# Interface edits in a minibinder against the archaeal UPF0235 protein MCP_0111

Target sequence: MAFQDAVRASSDGVLIDFEVSPGAKETRVPSGYNEWRRRIEARLKAPPERGRANEELIGELSALLGIPESRIEITSGARDSRKSVKVLGASREEVLRRLGGALQ

Starting binder sequence: GYERLLRKAEEKLDAAAVASPKEKDRLMAEMMEIVYREGRLTREEAEELHRVLKERYKDDEDLQLMADYIHYKLMALVEAQ

The predicted pose of the binder on its target:
Amino acid sequence: MAFQDAVRASSDGVLIDFEVSPGAKETRVPSGYNEWRRRIEARLKAPPERGRANEELIGELSALLGIPESRIEITSGARDSRKSVKVLGASREEVLRRLGGALQ
Amino acid sequence: GYERLLRKAEEKLDAAAVASPKEKDRLMAEMMEIVYREGRLTREEAEELHRVLKERYKDDEDLQLMADYIHYKLMALVEAQ
């Protein structure tokens, strides 16, 4: 089981499954992979309240993937540490390349 | 053997059923150490263990994922002989 299992193609883009830790000392996206949960880990400085962590996650993904924030949306878990994020118009291959590079 | 590993897996998954997310991760790490030490099963035994755990914990998504991961690791040991 590898981080690729957290990234699925869909008809209009890519879905990425995250486990988010808000209120962290430093922001790091991705910060790791949880094998049994099949979720990419993300640490965010932003607090969880008022959508702040969600906004930071979207911004970090925008920078990582080189895709406008307007094409990135949280499709499930807006108020949950377990989130799914859709990236419209992205290819799974390119997303995996960018995430894999950041995970080393 | 099979019976001892099944009891230990059930102990960990029962504890995980009422655990916080962080505690579930710790319980899973402990279970992986047990699998590493004691997971010398036949293929038939590893498959039976998986079937029993999936049925026993069928109503909890996290426990389903944990059972799948236990099986994944056991099958790696089975294939390595």

All structures and binding outcomes were computed predictions, with no experimental support.

## Binder helix 4

Against the starting design, which served as the first reference, D62I+Y69R likely lost on binding by a wide margin. In the reference, binder D62 formed salt bridges with target R37 and R82 and rested against target W36. Binder Y69, also on helix 4, lay against target M1, E35 and W36 and hydrogen-bonded to E35. The candidate had no reliable bound structure, which could reflect the loss of the acid, the aromatic ring or both.

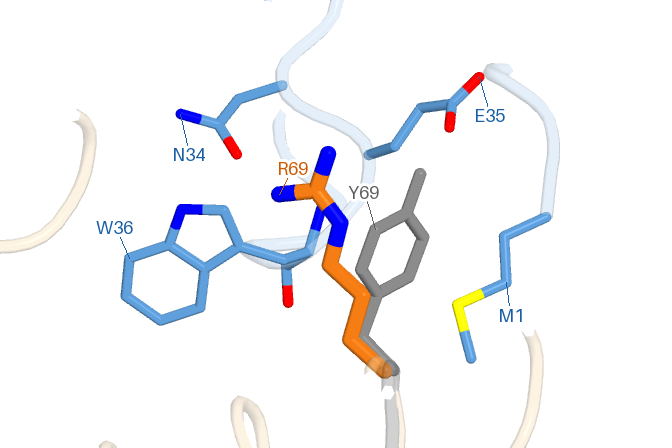
Y69R is overlaid on the reference pose near target M1, N34, E35 and W36, with the old side chain gray, the new one orange and target residues blue. Only one of the repeated predictions is pictured each time, with dashes for its possible hydrogen bonds; only those that persist from model to model count as bonds in the text.

Y69W+Y72L was predicted to render the binder far less potent at binding the target. Binder Y72, a helical turn beyond Y69, had touched target M1 and hydrogen-bonded to its backbone. No dependable pose emerged. Tryptophan may have fitted the Y69 site poorly, and leucine has no hydrogen-bonding side chain, but these effects were not separated.

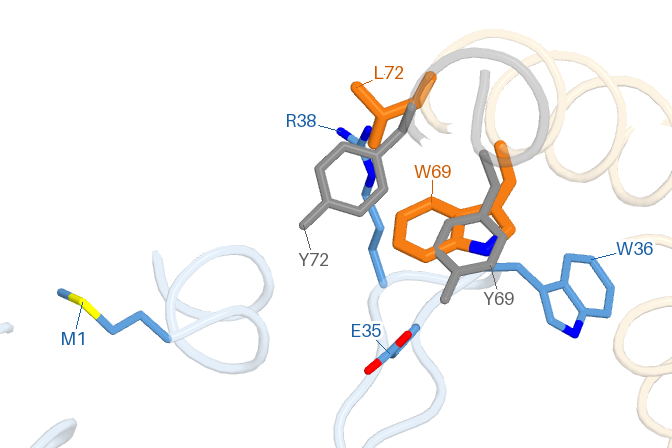
Y69W+Y72L is shown with target M1, E35, W36 and R38.

With D62F+M66L, the modelled binder appeared to bind much less tightly and could not be placed with confidence. Both original residues had contacted target W36. As with isoleucine, phenylalanine at binder position 62 offered no charge to pair with the target arginines, while the branched leucine may have crowded the indole ring of W36.

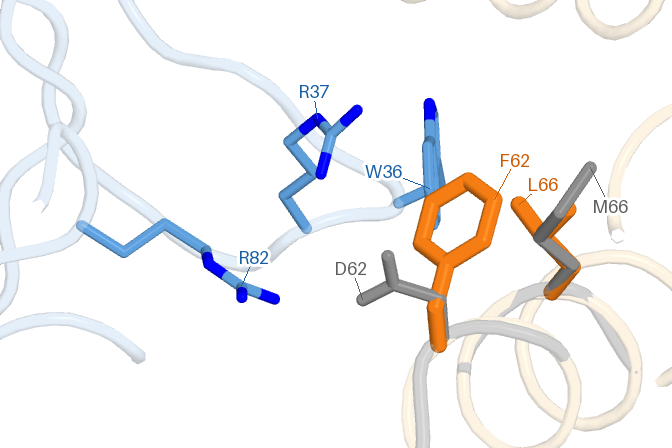
D62F+M66L is overlaid on the reference pose beside target W36, R37 and R82.

## Binder helix 1 and the adjoining loop

Following E10I+S20G, the complex was predicted to be about equally stable. Neither binder position 10, on helix 1, nor position 20, in the loop, made a persistent target contact before or after editing, consistent with the neutral result. The starting design remained the reference.

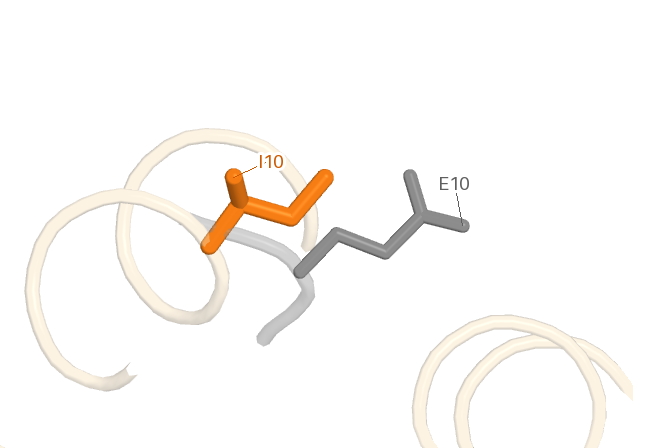
E10I is shown with no target residue close enough to be drawn.

## Binder helices 2 and 4 around target W36 and R37

K24Q+M66A rendered the modelled binder stickier toward the target. On helix 2, binder Q24 kept the lysine's contact with target W36 and added a hydrogen bond to target R37. On helix 4, the smaller A66 still touched W36, while binder L65 traded its contact with W36 for one with R37. Replacing a positive charge near an arginine with a neutral amide may have helped, as may the extra room around the indole. Both edits were carried into the new reference.

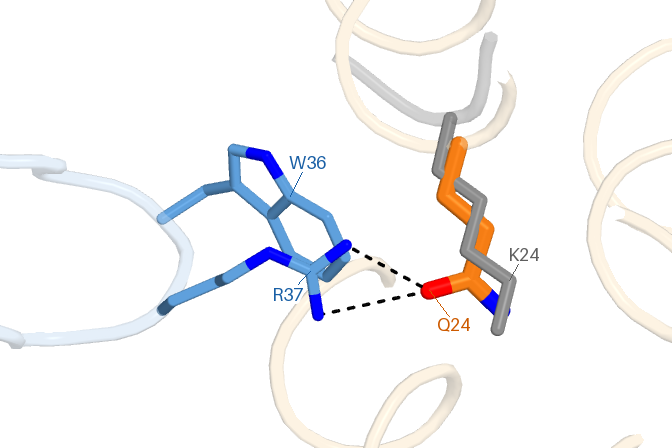
K24Q is shown with target W36 and R37.

Against this reference, M28I+Y72E likely tied on binding and was not retained. On helix 2, binder I28 preserved the methionine's nonpolar contact with target W36. Binder E72 lost the tyrosine's interactions with target M1 and gained no lasting replacement. The M1 contact from this position therefore seemed dispensable, unless the isoleucine compensated for it.

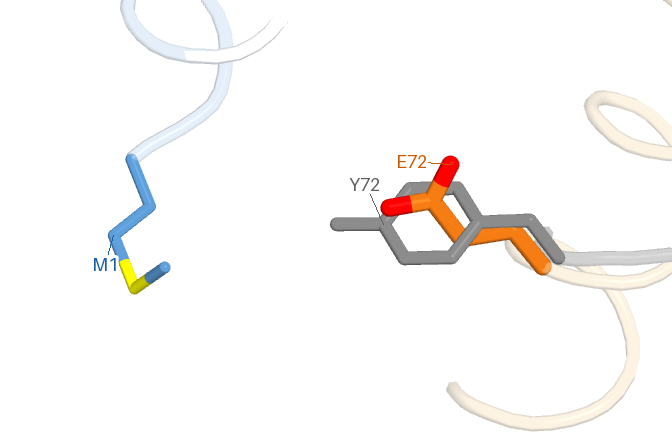
Y72E is shown with target M1.

Q24W+Y69N was predicted to make the binder far less potent at binding, and its position on the target was uncertain. The edits removed both the binder amide that bonded to target R37 and the ring that lay against target M1, E35 and W36. Asparagine was probably too short to replace that ring, although the bulk of tryptophan at position 24 could also have contributed.

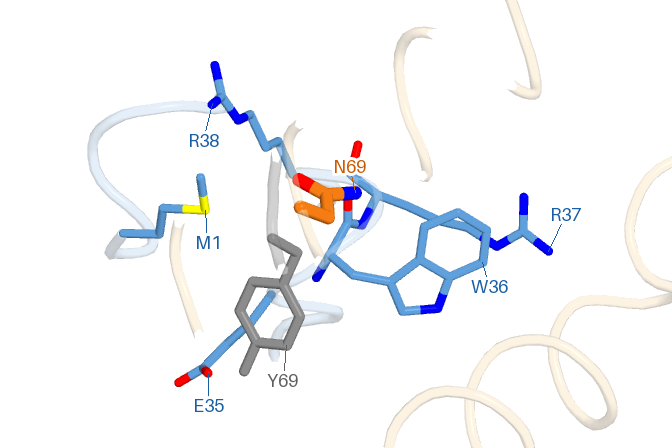
Y69N is overlaid on the reference pose near target M1, E35, W36, R37 and R38.

With Q24L+D25Q, the binder was expected to bind much less tightly. Binder D25, on helix 2, had hydrogen-bonded to target N34 and W36 and formed a salt bridge with target R37. No reliable complex was obtained. Leucine could not reproduce the side-chain hydrogen bonding of binder Q24, and the longer glutamine may have put its amide out of register with the partners of D25.

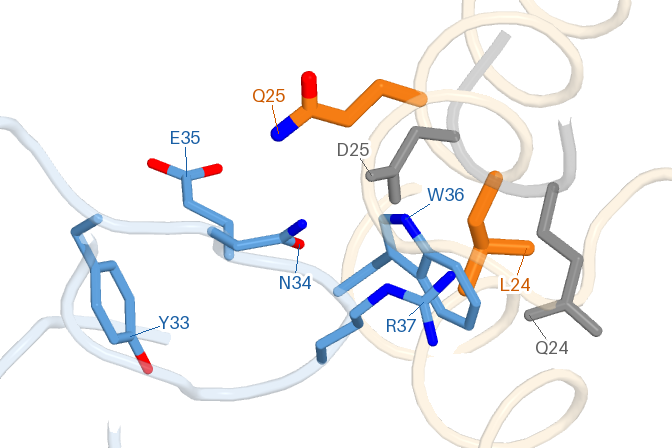
Q24L+D25Q is overlaid on the reference pose near target Y33, N34, E35, W36 and R37.

Following P21D+D25N, the computed complex was more stable. On helix 2, binder P21 had offered only a backbone hydrogen bond to target R37. D21 kept that bond, nestled against R37, and added a hydrogen bond to target S81 and a salt bridge with target R82, though it approached the like charges of target E19 and D80.

Binder N25 gave up the salt bridge with R37 but hydrogen-bonded to target E19, N34, W36 and R37. An amide both donates and accepts hydrogen bonds, which plausibly suited this patch of mixed charge. The edits were not tested separately, and both entered the reference.

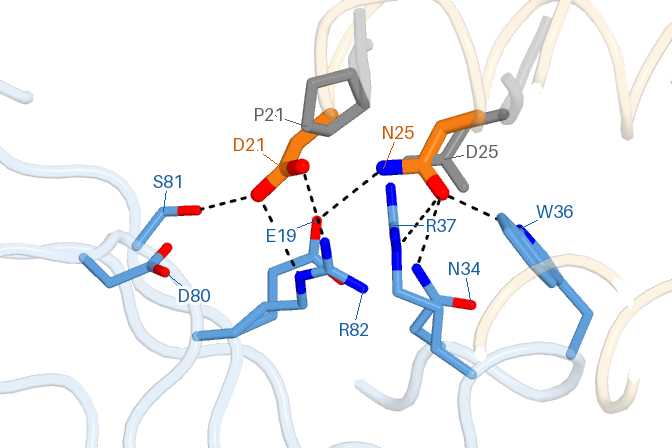
P21D+D25N is shown with target E19, N34, W36, R37, D80, S81 and R82.

## Side chains facing target M1 and W36

M28F+Y72F left the modelled binder far less sticky toward the target. Binder F28 still touched target W36, and F72 still touched target M1, although the hydrogen bond to its backbone was gone. The contacts did not explain so large a decline, because M28I+Y72E had lost the same bond without evident cost. A poor fit of the rigid F28 ring was one possibility.

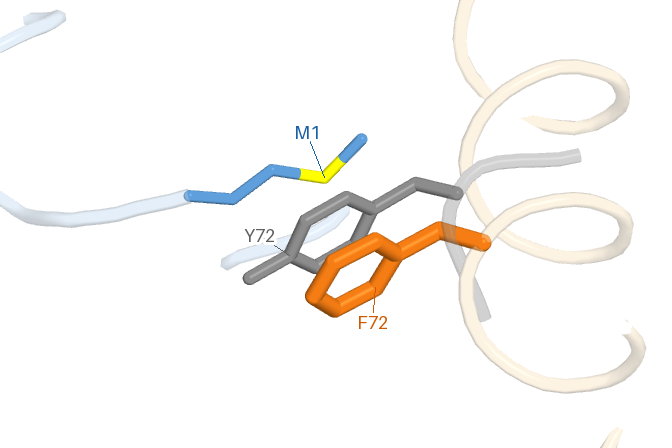
Y72F is shown with target M1.

Against the reference, D68I+Y72G likely lost heavily on binding, and no trustworthy pose was found. Binder D68, on helix 4, had only grazed target M1 and R38. Beyond removing the contact between binder Y72 and target M1, glycine may have weakened the helix, while isoleucine eliminated a negative charge near R38.

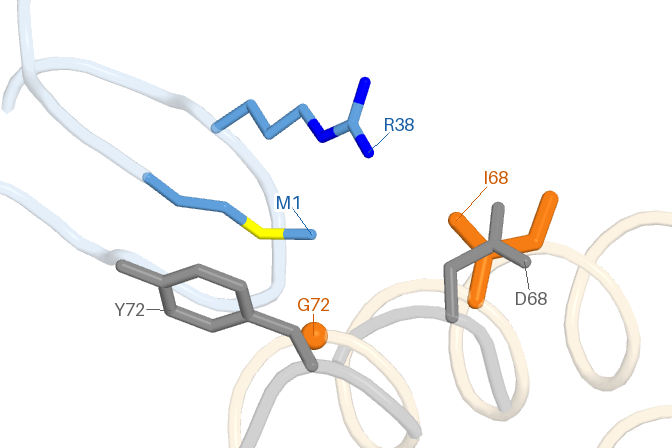
D68I+Y72G is overlaid on the reference pose beside target M1 and R38.

Y36D+D62T was predicted to render the binder more potent at binding the target. Binder position 36, on helix 2, had no lasting target contact with either side chain. Binder T62 lost the salt bridges with target R37 and R82 and instead lay against target W36.

Those bridges were evidently dispensable here, perhaps because binder D21 now paired with R82. The small threonine may have suited the space beside the indole, but an indirect effect of Y36D could not be excluded. Both edits were carried forward.

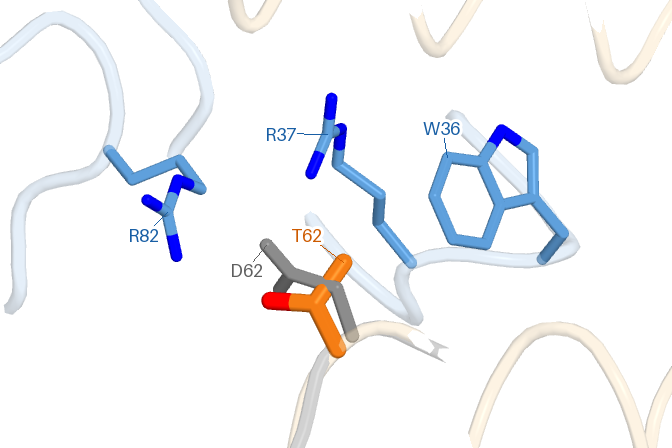
D62T is shown with target W36, R37 and R82.

With M28A+Y72E, the modelled binder appeared to bind much less tightly than the updated reference. Binder A28 still touched target W36 and E72 formed a salt bridge with target R38, but the binder moved on the target. Its L13 and A16 came against W36, while its D21 lost the contacts with target R37 and S81 and bonded to target N34 instead. Since Y72E had been tolerated alongside M28I, albeit in an earlier reference, alanine may have been too small to hold the original arrangement around W36.

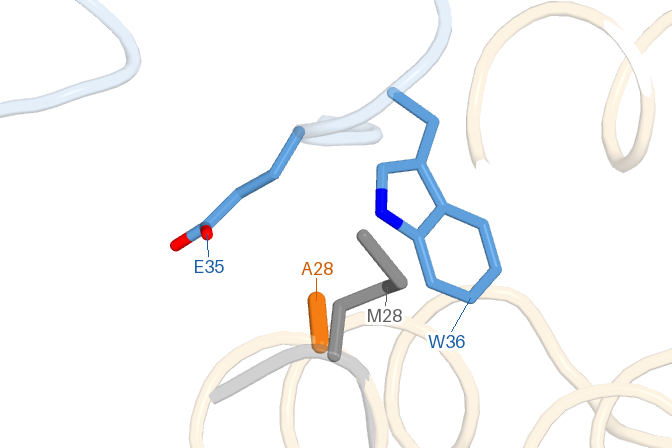
M28A is shown with target E35 and W36, with the previous binder overlaid on the new pose.

## The target arginines and their neighbours

Following D21N+Y69G, the complex was predicted to be far less stable and had no well-defined pose. Asparagine removed the charge through which binder D21 paired with target R82. Glycine removed the whole side chain facing target M1, E35 and W36 and may also have loosened helix 4. Either edit could have accounted for the decline.

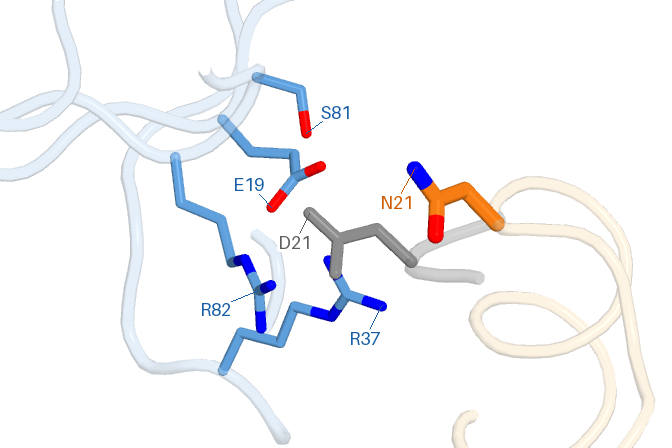
D21N is shown with target E19, R37, S81 and R82.

D21R+N25V was expected to make the binder much less sticky toward the target. No convincing pose resulted. Arginine at binder position 21 would probably be repelled by target R37 and R82, and the valine side chain could not hydrogen-bond to target E19, N34, W36 or R37.

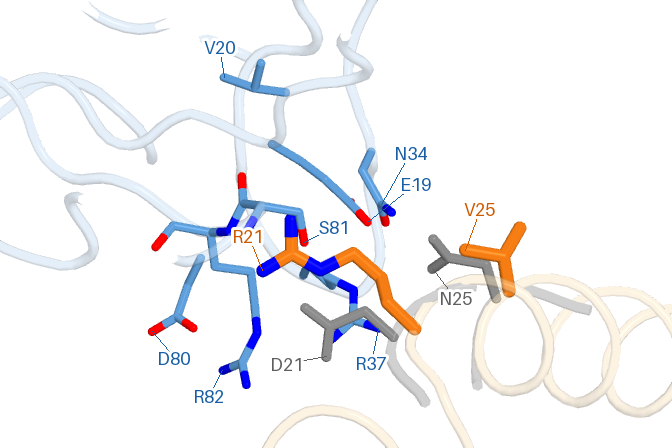
D21R+N25V is overlaid on the reference pose near target E19, N34, R37, D80, S81 and R82.

Against the reference, N25L+M28W likely lost substantially on binding, and the bound arrangement was unresolved. Leucine resembles asparagine in size but lacks the polar groups that linked binder position 25 to the target. Tryptophan at binder position 28 may also have crowded target W36, in line with the earlier candidate carrying phenylalanine there.

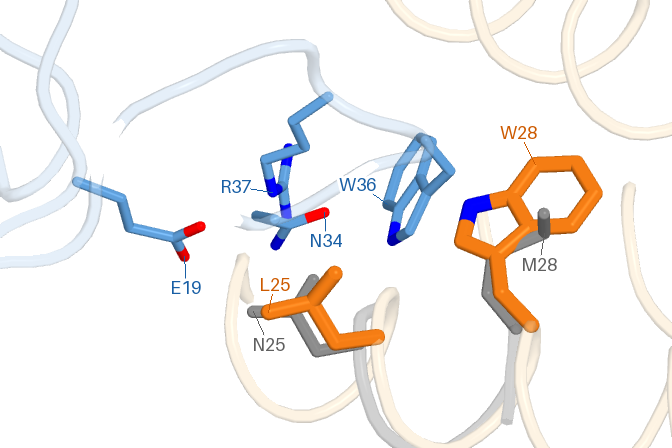
N25L+M28W is overlaid on the reference pose near target E19, N34, W36 and R37.

L65E+A66L was predicted to leave the binder far less potent at binding, with no reliable placement on the target. Binder L65 had rested against target R37 and R38, and A66 against target W36. Despite its complementary charge, glutamate may have been a poor substitute for nonpolar contact with the arginines. Leucine at position 66 had also appeared in an earlier unfavorable candidate, but it was never tested alone.

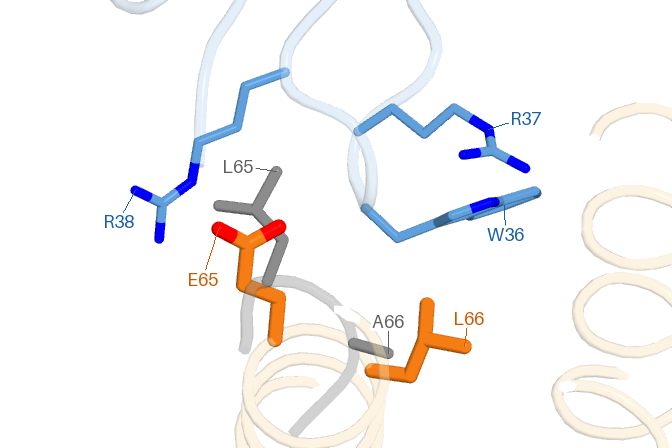
L65E+A66L is shown with target W36, R37 and R38.

## The whole interface

The best design overall carried P21D+K24Q+D25N+Y36D+D62T+M66A. It was predicted to bind far better than the starting design, and its interface was modelled with confidence.

Final binder sequence: GYERLLRKAEEKLDAAAVASDKEQNRLMAEMMEIVDREGRLTREEAEELHRVLKERYKDDETLQLAADYIHYKLMALVEAQ

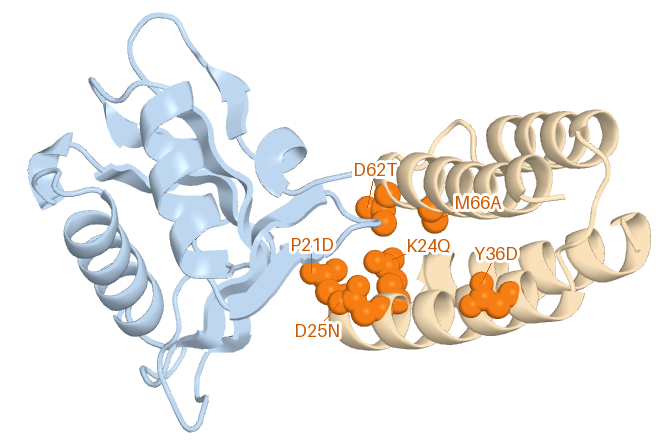
The final complex is shown with the target pale blue, the binder pale orange and the side chains that differ from the start as orange spheres.

The predictions favored a binder that surrounded target W36 with helices 2 and 4. The preferred binder side chains were a medium-sized aliphatic one at position 28 (methionine, with isoleucine apparently tolerated), small ones at 62 and 66 (threonine and alanine), and tyrosine at 69. Binder L65 added nonpolar contact with target R37 and R38, while Y72 reached target M1 but seemed less essential.

Beside this cluster, the predictions favored polar residues on binder helix 2: an acid at 21 for target S81 and R82, a neutral amide at 24 for target R37, and a short amide at 25 for target E19, N34, W36 and R37.

They disfavored candidates that replaced binder Y69 or placed aromatic residues or alanine at 28, hydrophobic residues at 24 or 25, asparagine or arginine at 21, bulky hydrophobic residues at 62, glutamate at 65, leucine at 66, or glycine within helix 4. Because every candidate combined two edits, these preferences at individual positions remained inferences.